Biochemist: The target is a CsoR family transcriptional regulator from Bacillota: MEHMNHDMHKHTHRENQEIIDLINRLNRLEGQVRGIKTMVESDVYCDDILIQVAAVKSALDAFASQLFAQHIKTCVVRDIQAGKAEIVDELMTTVKRLTR

The starting design is an antibody Fv: VH: DVQLQESGPSLVKPSQTLSLTCSVTGDSITNGLWSWIRKFPGNRLEYMGYVDFSGGTYYNPSLKSRISITRDTSKNQYYLDLNSVTTEDTATYYCANSLGDYWGQGTLVTVSA VL: DIVLTQSPATLSVTPGNSVSLSCRASQSIRKALHWYQQKSHESPRLLIKAASERESGIPSRFSGSGSGTDFTLSINSVETEDFGMYFCQQLRSRPSTFGGGTKLEIK

How does it sit?

Structural biologist: Every structure and outcome here is a computed prediction, untested by experiment. Numbering runs sequentially along each chain. The heavy chain lies across the target's helices, with its L33, F53 and L99 covering target I51, Q52, A54, A55 and S58, and its D27 pairing with target R28. The light chain follows target S42 to Y45 through backbone hydrogen bonds, while its R30, R92 and R94 meet nearby acidic residues.

Biochemist: Does binding get worse or better with heavy-chain Y50→K/F53→D and light-chain E53→M?

Structural biologist: Neither, by the prediction, so the starting design remains our template. Heavy-chain K50 gains a salt bridge to target D48, while heavy-chain D53 hydrogen-bonds to target S58 but leaves A54. Light-chain M53 removes a negative charge near target E41 but loses the hydrogen bond to T38. Gains and losses may cancel.

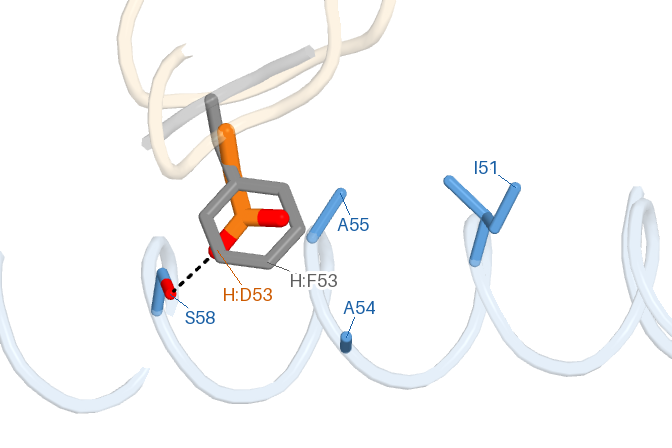
Heavy-chain F53→D, with the old side chain gray, the new one orange and target I51, A54, A55 and S58 blue. In every panel, a dashed line is a polar contact in that particular model; some don't hold up in repeat predictions, and the text doesn't count them.

Biochemist: If the template acquires heavy-chain L33→I and light-chain R30→N, which way does binding move?

Structural biologist: Upward, as modelled, and this becomes the template. Heavy-chain I33 reaches target Q52 and A55 as well as I51, and heavy-chain Y50 settles against target I51. Light-chain N30 still touches target D43, without the salt bridge. Isoleucine's branching may fit the helix better, though the mutations aren't separated.

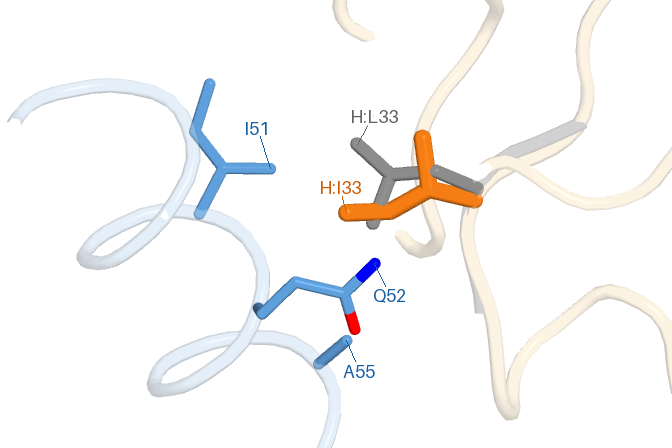
Heavy-chain L33→I beside target I51, Q52 and A55.

Biochemist: What's the likely effect of light-chain K31→Q/R94→K?

Structural biologist: A predicted loss in binding. Light-chain Q31 keeps the backbone bond to target S42, but light-chain K94 pairs only with target D48, where arginine also reaches D47. Arginine's broader charged tip may suit these adjacent acids.

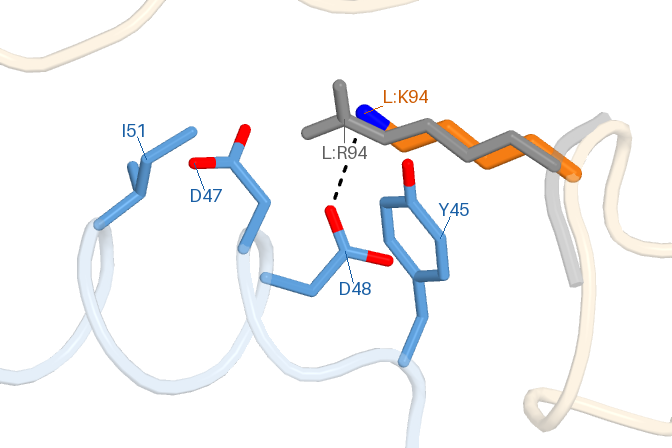
Light-chain R94→K with target Y45, D47 and D48.

Biochemist: Is binding worse or better with heavy-chain N31→D?

Structural biologist: Neither, as computed, so the template stays. Aspartate keeps the contacts with target Q32 and A59 and adds a salt bridge to R25, which brings no evident benefit here.

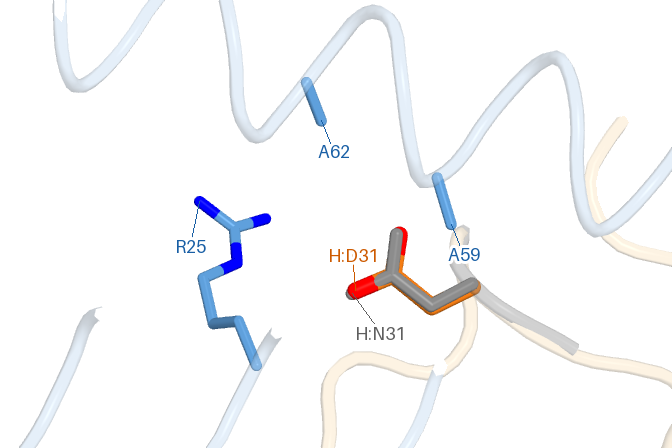
Heavy-chain N31→D near target R25, A59 and A62.

Biochemist: Suppose we add heavy-chain L99→P and light-chain K49→D. Where does binding go?

Structural biologist: Sharply downward in the prediction, with no reliable placement of the antibody. In the template, heavy-chain L99 rests against target Q32 and Q52, and light-chain K49 grazes target T38. Proline might distort the loop, or the charge reversal might be unwelcome.

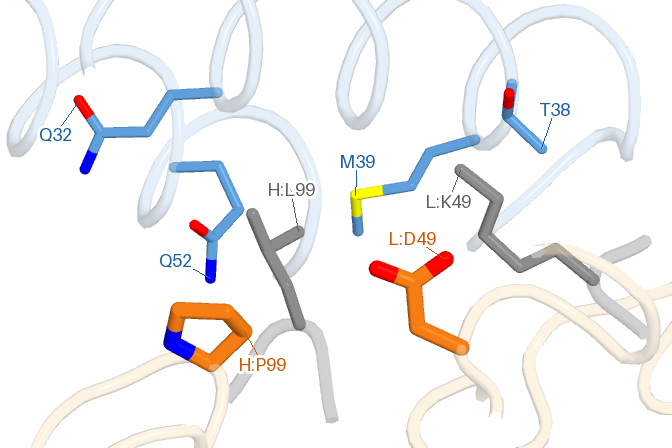
Heavy-chain L99→P and light-chain K49→D with target Q32, T38, M39 and Q52.

Biochemist: What should we expect from heavy-chain F53→Y with light-chain E53→M/S96→F?

Structural biologist: A large predicted loss, and the complex is too uncertain to read. Light-chain M53 cannot keep glutamate's hydrogen bond to target T38. Light-chain S96 has no lasting target contact, and a bulky ring there might crowd its neighbours, but no single mutation can be blamed.

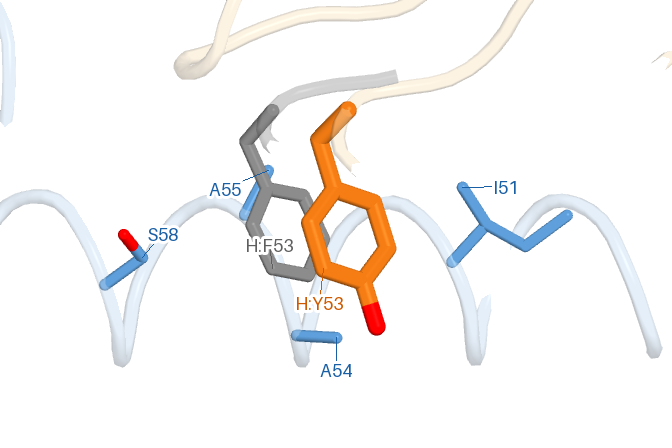
Heavy-chain F53→Y beside target A54, A55 and S58.

Biochemist: Does heavy-chain I33→T make binding worse or better?

Structural biologist: Worse, according to the model. Threonine hydrogen-bonds to target Q52 but gives up isoleucine's packing against I51, Q52 and A55. That suggests nonpolar bulk matters more here than a polar bond.

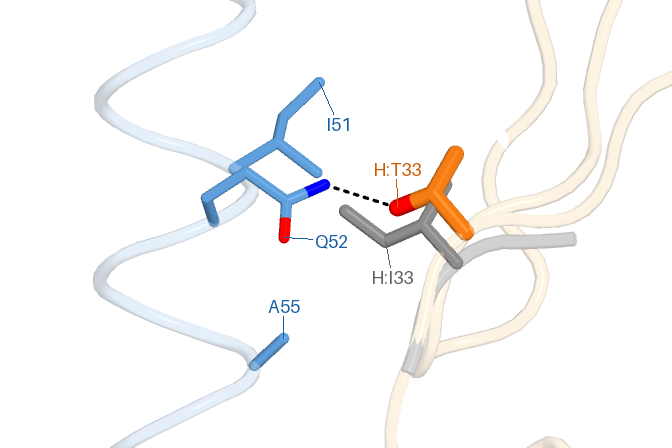
Heavy-chain I33→T with target I51, Q52 and A55.

Biochemist: Which direction would binding take with light-chain N30→H/A50→N?

Structural biologist: Steeply downward, as predicted, with no dependable binding arrangement. In the template, light-chain N30 touches target D43, and light-chain A50 just brushes target T38 and S42. Larger side chains may not fit, though that is a guess.

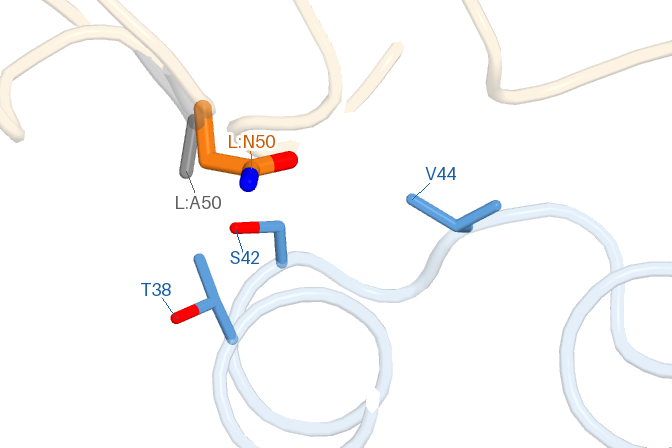
Light-chain A50→N near target T38, S42 and V44.

Biochemist: What's the likely effect of light-chain K49→Y?

Structural biologist: A large computed loss, leaving the antibody's position unresolved. This framework lysine only skims target T38, so its contacts don't explain the result. Since the aspartate mutant also fares badly, the positive charge may matter.

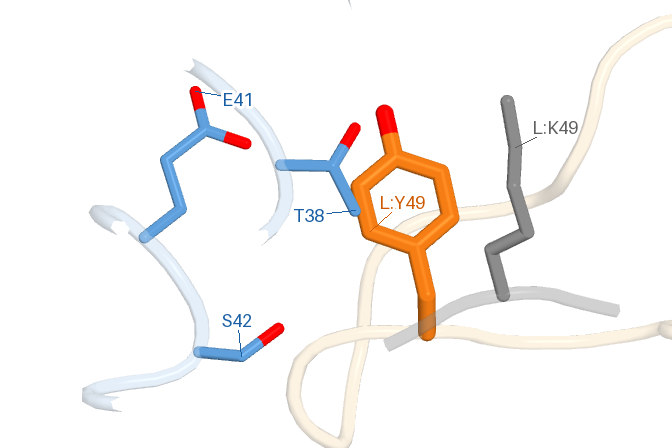
Light-chain K49→Y with target T38, E41 and S42.

Biochemist: Worse or better with heavy-chain F53→Y/L99→Y and light-chain R94→K?

Structural biologist: Far worse, in the prediction, and no trustworthy complex emerges. Tyrosine may be too large where heavy-chain L99 meets target Q32 and Q52, and light-chain K94 may again miss target D47. The effects can't be disentangled.

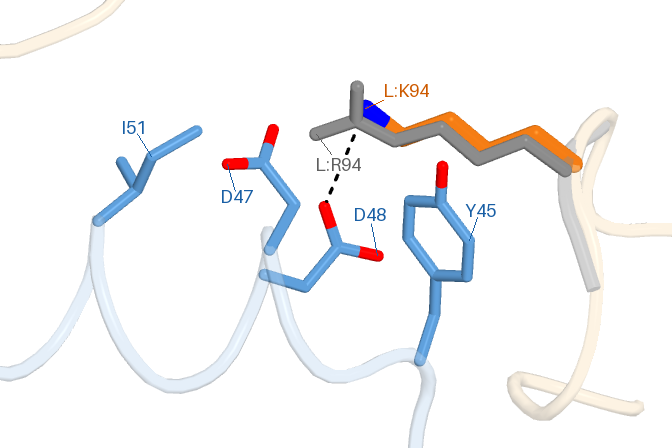
Light-chain R94→K beside target Y45, D47, D48 and I51.

Biochemist: If the template takes heavy-chain S28→Y/N31→D/F53→Y, which way does binding move?

Structural biologist: Strongly upward, as modelled, making this the new template. Heavy-chain Y28 lies against target R25, whereas serine has no steady contact, and heavy-chain D31 forms a salt bridge to that same arginine. Heavy-chain Y53 still covers target A54, A55 and S58. Since N31→D alone changes little, the gain probably needs at least one of the tyrosines, perhaps with ring and acid holding target R25 together.

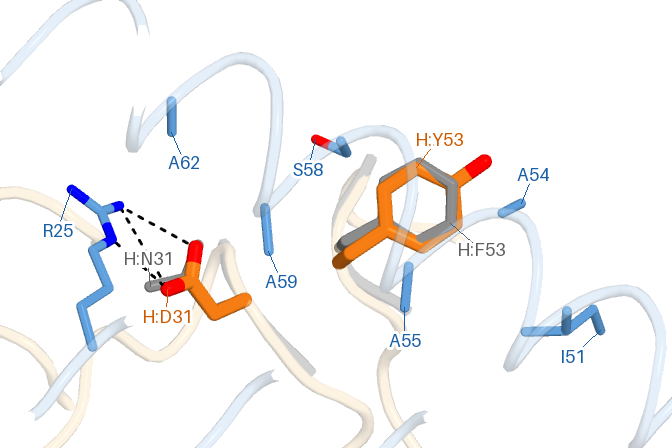
Heavy-chain N31→D/F53→Y with target R25, A54, A55, S58 and A59.

Biochemist: What is heavy-chain G26→N/Y28→D likely to do?

Structural biologist: It's predicted to weaken binding. Heavy-chain N26 keeps the backbone bond to target R28, but heavy-chain V2 loses touch with that residue. Heavy-chain D28 replaces ring packing against target R25 with a salt bridge. The ring may be the better partner, although losing glycine could also contribute.

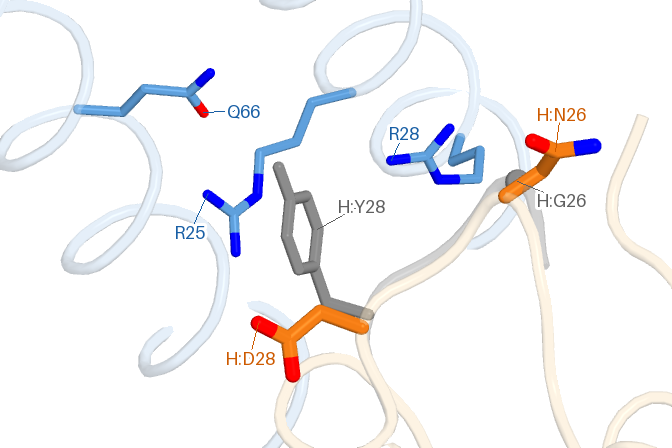
Heavy-chain G26→N/Y28→D near target R25, R28 and Q66.

Biochemist: Does binding get worse or better with light-chain E53→Q?

Structural biologist: Neither, as computed, and the template keeps glutamate. Glutamine retains the hydrogen bond to target T38 and adds one to E41 in place of a like-charge approach. That repulsion apparently costs little.

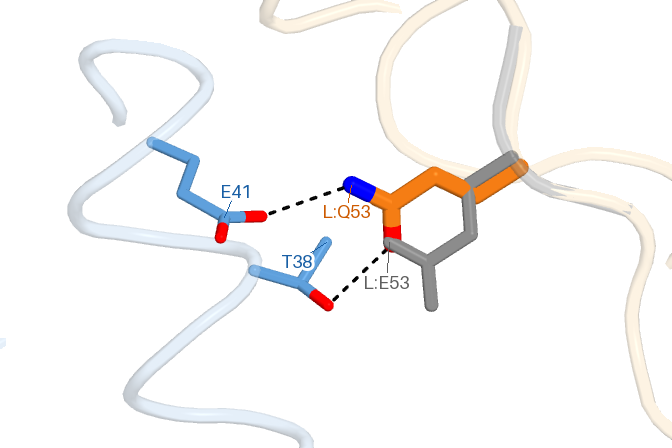
Light-chain E53→Q with target T38 and E41.

Biochemist: Given heavy-chain D27→Y, where would binding go?

Structural biologist: Upward, by the prediction, and this mutant becomes the template. Tyrosine gives up the salt bridge to target R28 but still lies against it, and adds a hydrogen bond to target Q32. Its flat ring and distant hydroxyl plausibly let it do both.

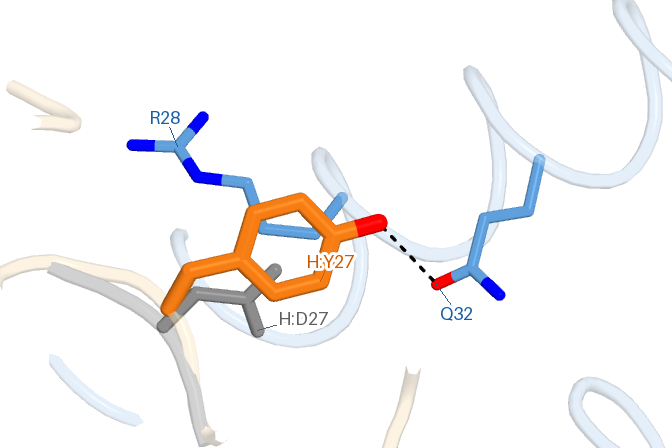
Heavy-chain D27→Y beside target R28 and Q32.

Biochemist: What's the likely effect of heavy-chain Y27→S/Y28→F/Y53→M?

Structural biologist: A large loss in modelled binding. Heavy-chain S27 scarcely reaches target R28 and loses the bond to Q32, while heavy-chain M53 keeps target A54 and A55 but drops S58. Heavy-chain F28 still meets target R25, so the other mutations look the likelier causes.

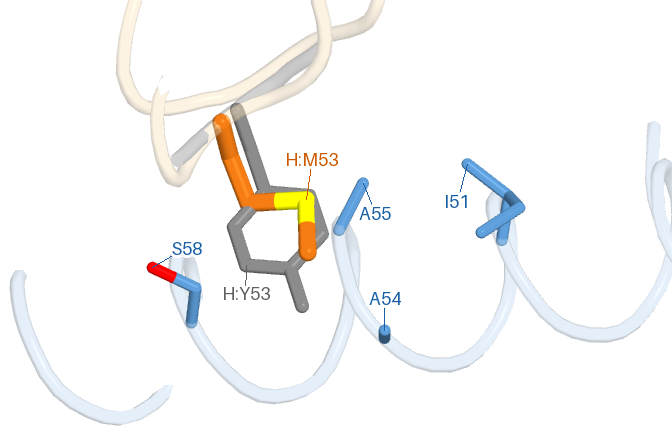
Heavy-chain Y53→M with target A54, A55 and S58.

Biochemist: Is heavy-chain Y27→V worse or better?

Structural biologist: Worse, the prediction says. Valine touches target R28 but cannot hydrogen-bond to Q32 through its side chain, which supports a role for tyrosine's reach and hydroxyl.

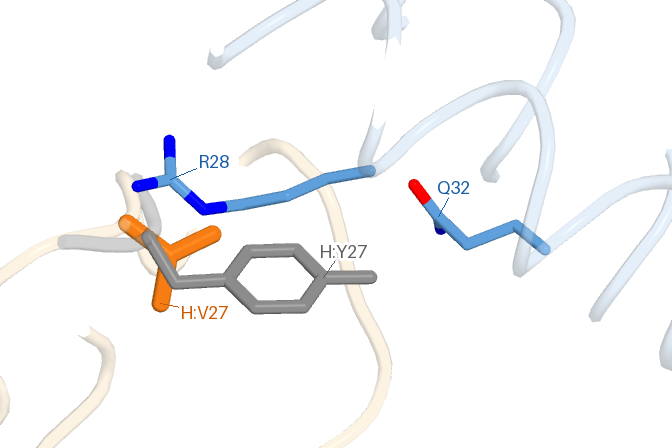
Heavy-chain Y27→V near target R28 and Q32.

Biochemist: Which design comes out best?

Structural biologist: The one carrying heavy-chain D27→Y/S28→Y/N31→D/L33→I/F53→Y and light-chain R30→N. It is predicted to bind far better than the start, with a confidently modelled interface: VH: DVQLQESGPSLVKPSQTLSLTCSVTGYYITDGIWSWIRKFPGNRLEYMGYVDYSGGTYYNPSLKSRISITRDTSKNQYYLDLNSVTTEDTATYYCANSLGDYWGQGTLVTVSA VL: DIVLTQSPATLSVTPGNSVSLSCRASQSINKALHWYQQKSHESPRLLIKAASERESGIPSRFSGSGSGTDFTLSINSVETEDFGMYFCQQLRSRPSTFGGGTKLEIK

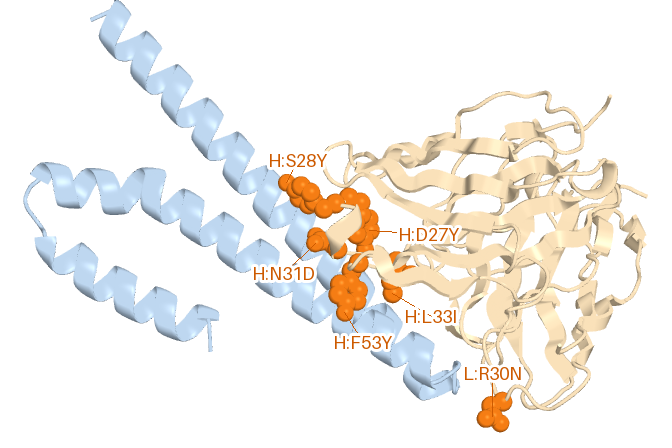
The final complex, with the target pale blue, the binder pale orange and side chains that differ from the start as orange spheres.

Biochemist: So what does this target want from a binder?

Structural biologist: On the heavy chain, the predictions favor tyrosines at 27 and 28 against target R28 and R25, accompanied by aspartate at 31. Along the target helix from I51 to S58, they favor heavy-chain isoleucine at 33, an aromatic ring at 53 and the original leucine at 99. On the light chain, they favor keeping the backbone bonds to target S42 and Y45, and arginine at 94 for target D47 and D48.

They disfavor small replacements for heavy-chain Y27 or I33 and replacing light-chain K49. Less certainly, they disfavor added bulk at light-chain 50 or 96. An extra salt bridge or hydrogen bond is not enough by itself, and trading packing away for one tends to lower predicted binding.